Substitutions in a nanobody against bacterial thioredoxin

The surface of thioredoxin that this nanobody covers centres on an exposed tryptophan, next to the cysteine pair that the protein uses to reduce disulfides. Nearby loops and short stretches of helix complete the patch, mixing nonpolar and charged side chains. All structures and binding effects described here are computed, and only experiments could confirm them.

Target sequence: MVHHDKGIAEVTGSDFDQVVLASKVPVLVDFWAEWCGPCRMVHPILEQIAGKYEGKVLVAKVDVDGSGNHQLAKKYGVRSIPALFLIKDGQVVDEWVGYDDNMGETLAAAIEKAIAEK

Starting nanobody: QVQLQESGGGLVQAGGSLRLSCAGSGRLSSFSVVAWFRQAPGKEREFVSSIYMGTGSTVYRDSVKGRFTIARDNAANAVYLQMNSLKPEDTAVYYCAAIEKGGFGKYWGQGTQVTVSS

Backbone model:
């Protein structure tokens, strides 16, 4: 069972393949931790995206401190957070590291492109 | 390999103050982040506060913001958590963690007990 927080799926290493890789829509994945100041600035942006693209994009977050989640972060080469990946049909199509003030616009543009491509 | 040791815990009346110290066998400034976590009986360990060793930037759990102050002293090779206006709900074992640069690996201390009586 996948828990949702304000339209964002909480995903772990144990359900990542089923929730993210098998998804019928693009998935925006956020790797984060509570000790990470910039990560906290990303979350409101993700909530807005989840609302705007409901049914067209799945937004997921992975707490790197969660049980079994370090291995998942290593698989994607995550070395600093926040780290975000746009995954479509099980493949990474875009990635970003760090927070910036234009992040919402940047992510929305990448999502629109991913939705438009077959 | 770094060993961390917390000190400064004890029994205090509600409204009182304690200062926790985290000392390392190696240079704490060589880590990206030093953080405090706590664990109350029957509960999971939770984040309290963190400090970025390069910038000095700090993060606080909402419930301690304004009451707790994290600070670094690189000359003393220590990180402190000043805890003011303590409440019974702050009762826990407090752990220091040092987070590696370029990853999410942590070194943990053994913990120090803080008990706040009403």
């Amino acid at each position: 069972m996948v828990h949702h927080d304000k339209g964002i799926a909480e995903v772990t290493g144990s359900d990542f393949d089923q929730v993210v890789l098998a998804s019928k829509v693009p998935v925006l994945v956020d790797f984060w931790a509570e000790w990470c100041g910039p990560c906290r600035m990303v979350h409101p942006i993700l909530e807005q995206i989840a609302g705007k693209y409901e049914g067209k994009v799945l937004v997921a977050k992975v707490d790197v401190d969660g049980s079994g989640n370090h291995q998942l972060a290593k698989k994607y080469g995550v070395r600093s957070i926040p780290a975000l990946f746009l995954i479509k049909d099980g493949q990474v199509v875009d990635e970003w590291v760090g927070y910036d003030d234009n992040m919402g616009e940047t992510l929305a543009a990448a999502i629109e492109k991913a939705i438009a491509e077959k | 390999q770094v060993q961390l040791q917390e000190s400064g815990g004890g029994l205090v009346q509600a409204g009182g103050s304690l200062r926790l110290s985290c000392a390392g066998s190696g240079r704490l400034s060589s880590f990206s982040v030093v953080a405090w976590f706590r664990q109350a009986p029957g509960k999971e360990r939770e984040f309290v506060s963190s400090i970025y060793m390069g910038t000095g930037s700090t993060v606080y759990r909402d419930s301690v913001k304004g009451r707790f102050t994290i600070a670094r002293d690189n000359a003393a090779n220590a990180v402190y958590l000043q805890m003011n206006s303590l409440k019974p709900e702050d009762t826990a074992v407090y752990y220091c963690a040092a987070i590696e640069k370029g990853g999410f690996g942590k070194y943990w201390g053994q913990g120090t007990q803080v008990t706040v009586s009403s």

Residues are numbered sequentially along each chain, without an antibody numbering scheme. In the starting model, the binder gathers V33 of CDR1, F47 of the framework, S50 of CDR2 and I99 of CDR3 around target W35. CDR2 also reaches target G37 and R40, while CDR3 extends toward target D65, H70 and the loop around R79. Each step alters the best design so far, and substitutions always refer to the binder.

The first step combines V33->D and F104->G. V33 rests against target W35, and F104, in CDR3, lies among target W35, V64, H70 and the stretch from V78 to I81. Compared with the starting design, the binder carrying this pair shows a large predicted loss of affinity. It cannot be placed reliably on the target, so its new contacts are unknown. Putting a charge beside the tryptophan and deleting a large ring probably both remove nonpolar contact, though their effects cannot be separated. The starting design stays.

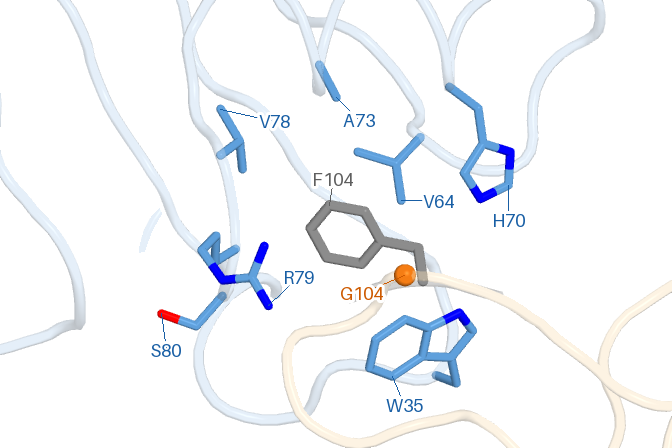
F104->G laid onto the earlier pose near target W35, V64 and V78, with the old side chain gray, the new one orange and target residues blue. The close-ups each come from a single predicted structure, whose polar contacts are dashed; the description keeps to bonds found in a majority of the models.

Next come Y52->W in CDR2, and G103->E and F104->Y in CDR3. Y52 hydrogen-bonds to the backbone of target G37, G103 pairs backbone to backbone with target R79, and F104 occupies the patch beside target W35. With these substitutions present, the binder's hold is expected to loosen. W52 lies against target W35, C36 and P38 but lacks the bond to G37. E103 keeps the backbone pairing, and Y104 adds a hydrogen bond to the target V78 backbone while losing touch with S80 and I81. The new contacts apparently fail to repay those lost, and the set is dropped.

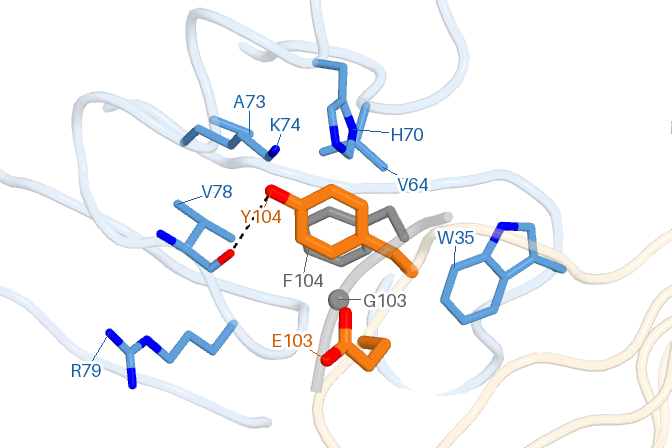
F104->Y and G103->E beside target W35, H70, V78 and R79.

K101->P and G105->D change CDR3 residues that have no stable contact with the target. In this binder, the pair is predicted to boost binding. P101 still makes no lasting contact, but D105 hydrogen-bonds to target H70, while F104 gives up its contact with target R79, S80 and I81. The new bond may explain the gain, and proline may help by restricting the loop's motion. Both substitutions are carried forward.

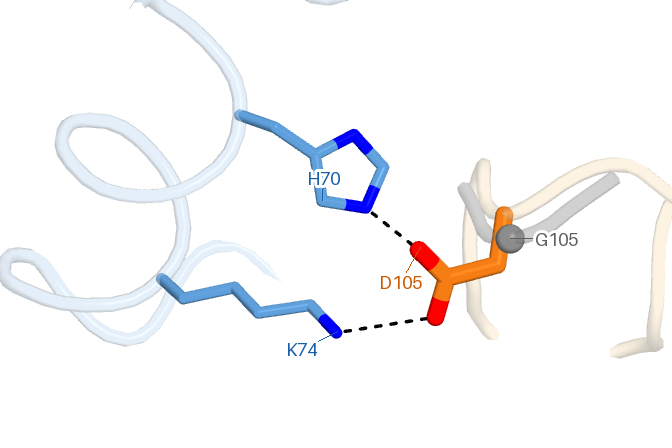
G105->D with target H70 and K74.

The following step pairs V59->K with F104->E. V59, in CDR2, leans on target R40, and F104 now touches target W35, V64, H70, A73 and V78. The predicted effect on affinity is strongly detrimental, and no dependable binding arrangement emerges. A carboxylate is costly to strip of water in a largely nonpolar patch, and the lysine may be repelled by R40. Neither is kept.

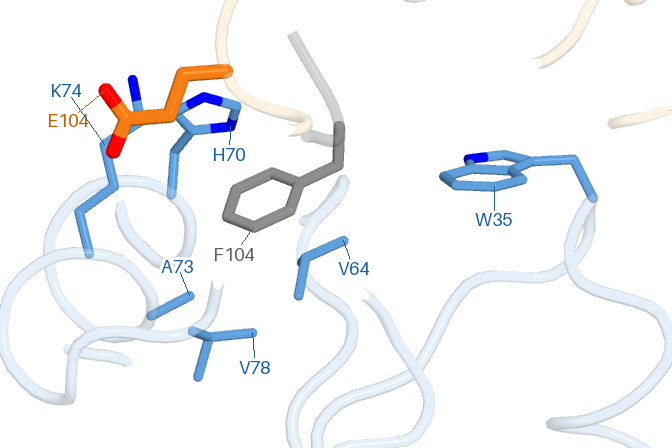
F104->E laid onto the earlier pose, among target W35, V64, H70 and V78.

V59->K is then tried with G102->D, which replaces a CDR3 glycine that only grazes target R79. Once these are in the sequence, computed affinity is much lower. K59 forms a salt bridge with target E34 but also sits close to the like charge of R40, and D102 merely brushes target R79 and S80. Binder F37, Y52 and F104 pick up some contact, but the hydrogen bonds from binder S50 to target W35 and from binder G103 to target R79 disappear. A new salt bridge seems poor compensation for a disturbed interface, and the pair is set aside.

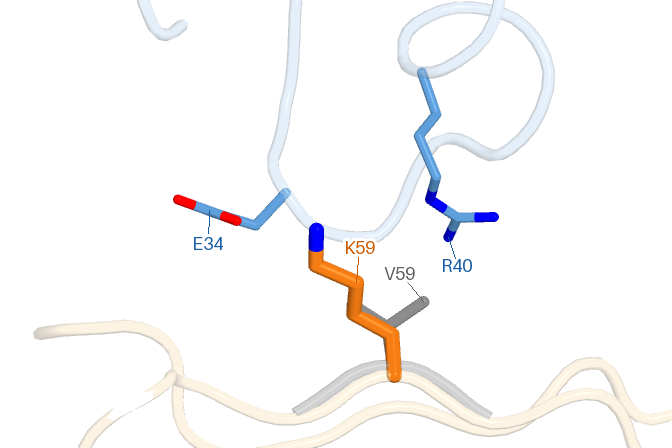
V59->K with target E34 and R40, the old binder laid onto the new pose.

E100->P and G102->N both fall in CDR3, where E100 has no settled partner and G102 skims target R79. Relative to the best design so far, the binder carrying them shows a predicted gain in affinity. P100 remains without a partner, and N102 only lightly meets target R79 and S80, so the contacts do not explain the result. Adding a proline and removing a glycine may stiffen the loop, reducing the cost of ordering it on binding. Both are retained.

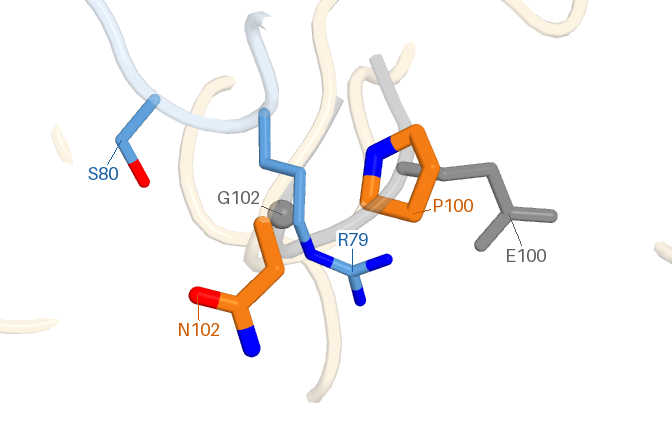
G102->N and E100->P, shown with target R79 and S80.

The next step makes Y52->F and D105->S. Y52 bonds to the target G37 backbone, and D105 now has a salt bridge with target K74 as well as its bond to H70. With both substitutions in place, the modelled hold loosens sharply. F52 lies against target C36 and P38, but has no hydroxyl to offer G37. S105 is short and uncharged, and scarcely reaches H70. Losing polar anchors in two loops at once is the likely cause, and the variant is discarded.

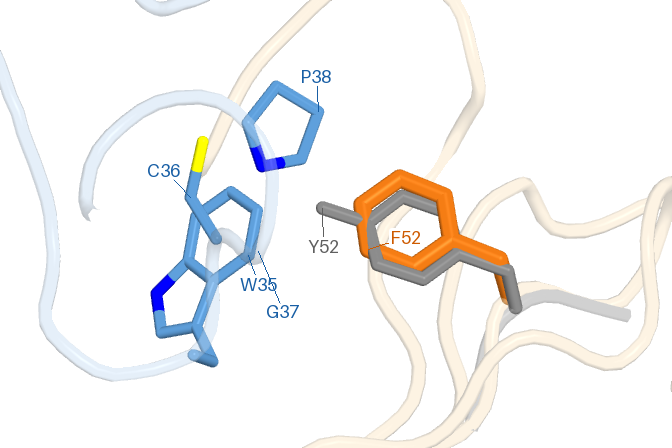
Y52->F beside target W35, C36, G37 and P38.

I99->K, N102->G and K106->S are all in CDR3. I99 sits against target W35, N102 brushes target R79 and S80, and K106 forms a salt bridge with target D65. Together they are predicted to reduce binding greatly, and the position of the binder becomes uncertain. Plausibly, a charge next to the tryptophan, a more flexible loop and the missing partner for D65 all contribute. None is adopted.

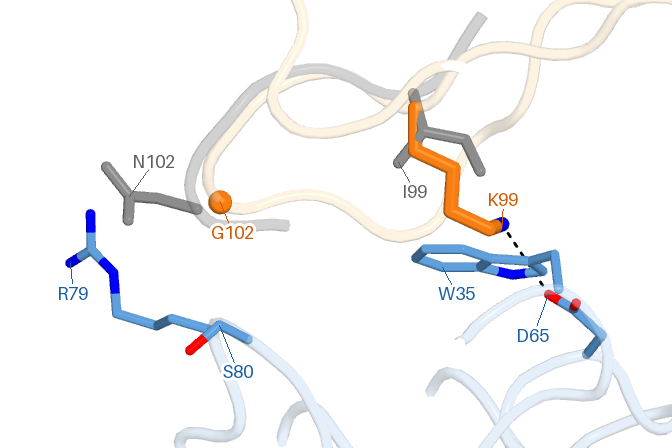
I99->K and N102->G with target W35, D65, R79 and S80.

Another step combines S50->L with N102->F. S50 both touches target W35 and hydrogen-bonds to its backbone, whereas N102 is at the edge of the interface by target R79 and S80. The expected effect on affinity is severely detrimental, with no trustworthy model of the complex. Leucine cannot make serine's side-chain hydrogen bond and may crowd the tryptophan, although the phenylalanine could share the blame. The best design so far stands.

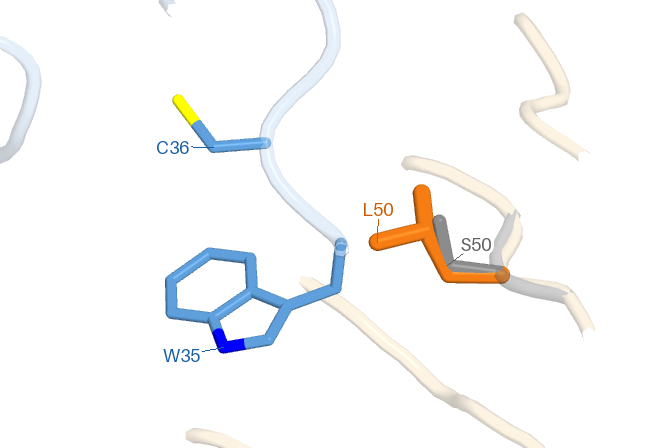
S50->L laid onto the earlier pose, next to target W35 and C36.

S50->W and V59->F put aromatic rings into CDR2, replacing the serine at target W35 and the valine at target R40. Once both are present, predicted affinity is far lower, and again the binder finds no convincing placement. Large rings can bury more surface only where there is room, and this side of the interface may have little. Both are left behind.

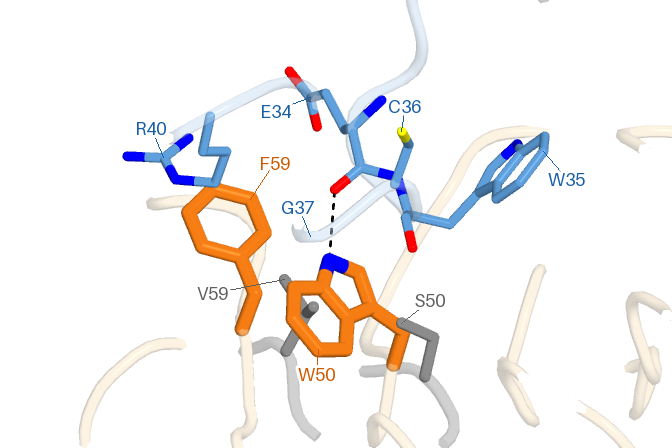
S50->W and V59->F near target E34, W35 and R40.

The next combination is S32->N, G103->S and F104->L. S32, in CDR1, has no regular target contact, G103 pairs with the target R79 backbone, and F104 touches target W35, V64, H70, A73, K74 and V78. Against the best design so far, this binder shows a gain in computed affinity. N32 makes no steady contact either, and S103 preserves the backbone pairing. L104 keeps W35, V64 and V78, and trades the helix residues H70, A73 and K74 for R79 and I81. A branched nonpolar side chain may fit the loop side of this patch better than a flat ring, though leucine cannot be credited alone. All three are carried forward.

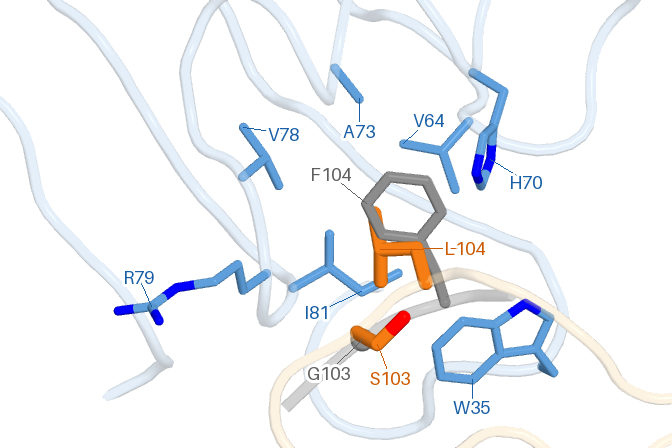
F104->L and G103->S among target W35, V64, V78, R79 and I81.

Y52->D is then combined with two reversions, N102->G and L104->F. Y52 holds the target G37 backbone, N102 grazes target R79, and L104 sits in the patch between target W35 and I81. Given these substitutions, the hold is predicted to loosen. D52 has no lasting contact, G102 stays peripheral, and F104 returns to target H70 and A73 at the expense of R79 and I81. Aspartate can accept hydrogen bonds but is probably too short to stand in for tyrosine, and the reversions may add to the loss. The set is not kept.

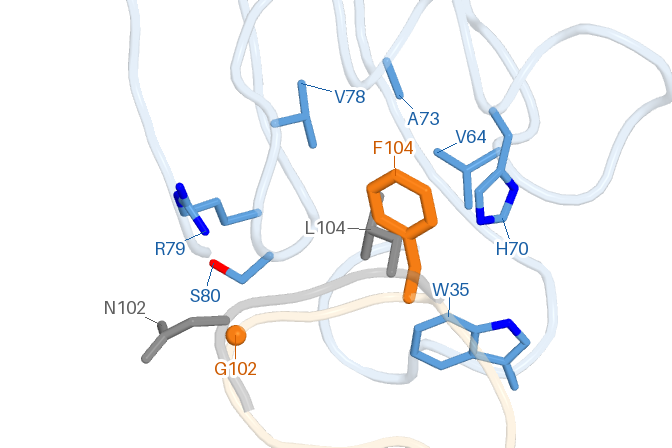
L104->F and N102->G with target W35, H70, A73, V78 and R79.

N102->R and L104->P alter the same CDR3 residues, one skimming target R79 and the other nestled against target W35, V64, V78, R79 and I81. In this binder, they reduce predicted binding steeply. R102 brings a positive charge close to R79, and P104 makes only glancing contact with target H70, V78 and R79. Repulsion and a vacated nonpolar patch are both likely causes, and the pair is rejected.

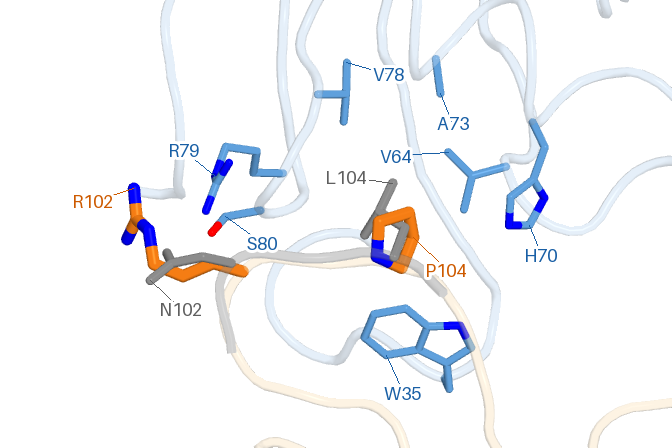
L104->P and N102->R near target W35, V64, V78 and R79.

S103->D and D105->Q move a negative charge along CDR3. S103 pairs with the target R79 backbone, and D105 engages target H70 and K74. Little or no effect on affinity is expected. D103 keeps the backbone pairing, and binder N102 gains a backbone hydrogen bond to R79, while Q105 loses the salt bridge and hardly meets H70. Gains near R79 may offset that loss, which suggests that D105 is not indispensable. The best design so far is unchanged.

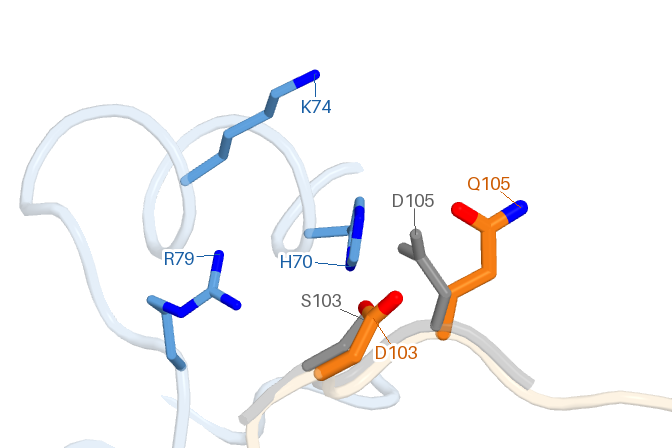
D105->Q and S103->D with target H70, K74 and R79.

The next step brings Y52->N, N102->S and D105->G. The original residues bond to target G37, brush target R79, and engage target H70 and K74, respectively. With the three in the sequence, modelled affinity is much lower. N52 has no stable partner, S102 only skims the target, and G105 bonds to H70 through its backbone but has no salt bridge. Binder S103 leaves its pairing with R79 for target W35, while binder L104 slides from W35 and V78 toward H70 and K74. CDR3 appears to slip just as CDR2 loses an anchor, and the variant is dropped.

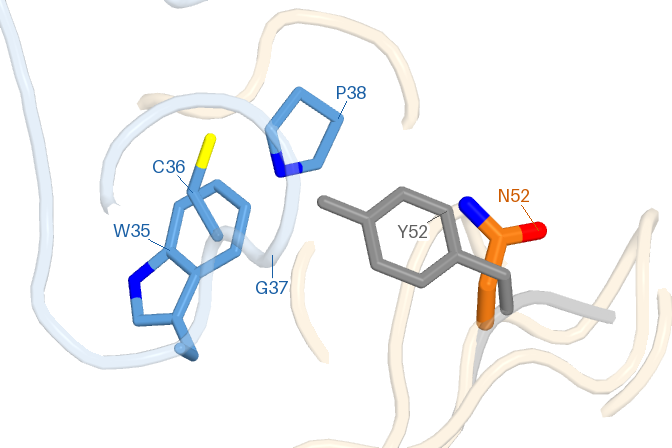
Y52->N beside target W35, C36, G37 and P38.

L104->E and K106->W replace the leucine beside target W35 and the lysine paired with target D65. Compared with the best design so far, this binder shows a large predicted loss of affinity and cannot be positioned with confidence. Glutamate again seems ill suited to the nonpolar patch, and tryptophan offers D65 no countercharge. Neither is taken forward.

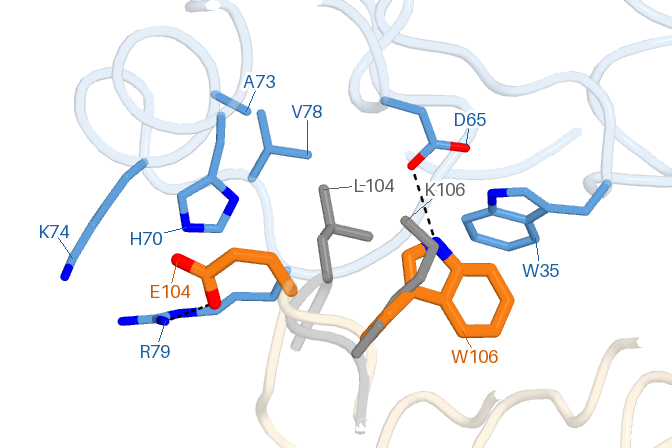
L104->E and K106->W with target W35, D65, H70 and V78.

Y52->N is also tried with K106->D, changing the residues that bond to target G37 and D65. With this pair present, the hold is expected to loosen greatly, and no reliable complex is obtained. Asparagine probably falls short of G37 as before, and aspartate would turn the attraction to D65 into repulsion. The pair is discarded.

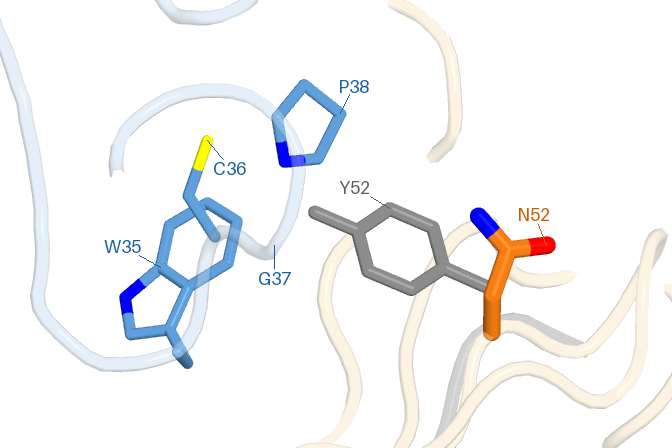
Y52->N shown with target W35, C36, G37 and P38.

S50->G and D105->F remove the serine bonded to target W35 and the aspartate that engages target H70 and K74. In this binder, they are predicted to reduce binding. Neither new residue keeps a steady contact, although binder Y52 now hydrogen-bonds to the W35 backbone and binder V59 moves against that residue. Neighbours may partly fill in for a missing side chain, which could explain why this loss is milder than those involving bulky residues at position 50. These substitutions are not kept.

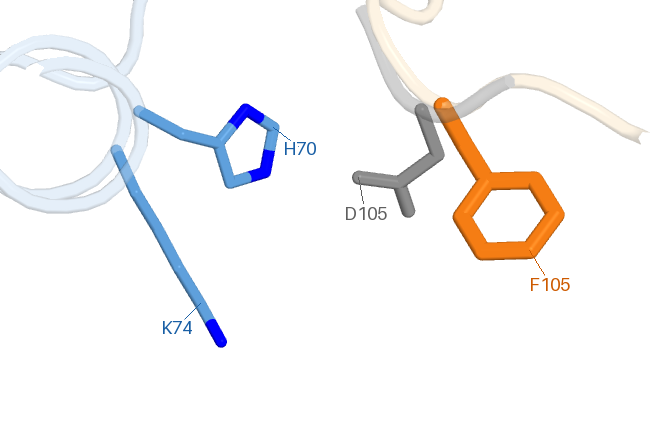
D105->F with target H70 and K74.

The best design overall carries S32->N, E100->P, K101->P, G102->N, G103->S, F104->L and G105->D. It is predicted to bind far better than the starting nanobody, and its interface is modelled with confidence. That model also shows a hydrogen bond from the backbone of binder framework residue Y60 to target R40.

Final nanobody: QVQLQESGGGLVQAGGSLRLSCAGSGRLSSFNVVAWFRQAPGKEREFVSSIYMGTGSTVYRDSVKGRFTIARDNAANAVYLQMNSLKPEDTAVYYCAAIPPNSLDKYWGQGTQVTVSS

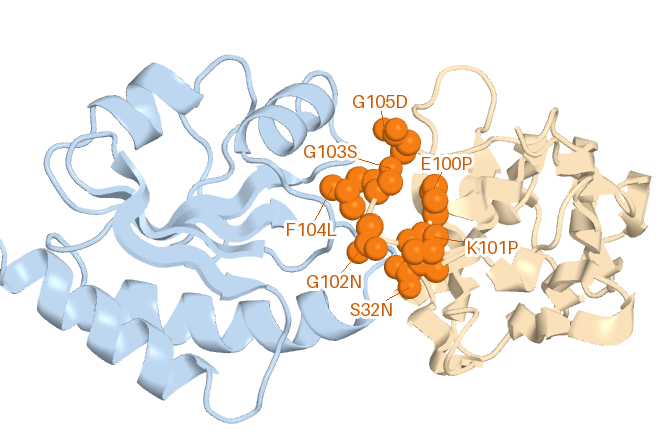
The whole final complex, with the target pale blue, the binder pale orange and side chains that differ from the start as orange spheres.

The predictions favor a binder that surrounds target W35 with nonpolar side chains, here V33, F47, I99 and L104, and with a small hydrogen-bonding serine at 50. At binder position 104 they favor a hydrophobic residue, with leucine reaching target V64, V78 and I81 in the best design. Around this core they favor tyrosine at 52 for the target G37 backbone, valine at 59 against target R40, and lysine at 106 for target D65. Aspartate at 105 suits target H70 and K74, though it may be replaceable. Position 103 binds target R79 through its backbone and accepts several side chains, while prolines at 100 and 101 and asparagine at 102 accompany predicted gains with little direct contact.

Since substitutions were always made in groups, each preference is an inference. With that caution, the predictions argue against charged residues at binder positions 33, 99 and 104, glycine or proline at 104, bulk at 50, and positive charges facing target R40 or R79. They also argue against giving up the tyrosine at 52 or the lysine at 106.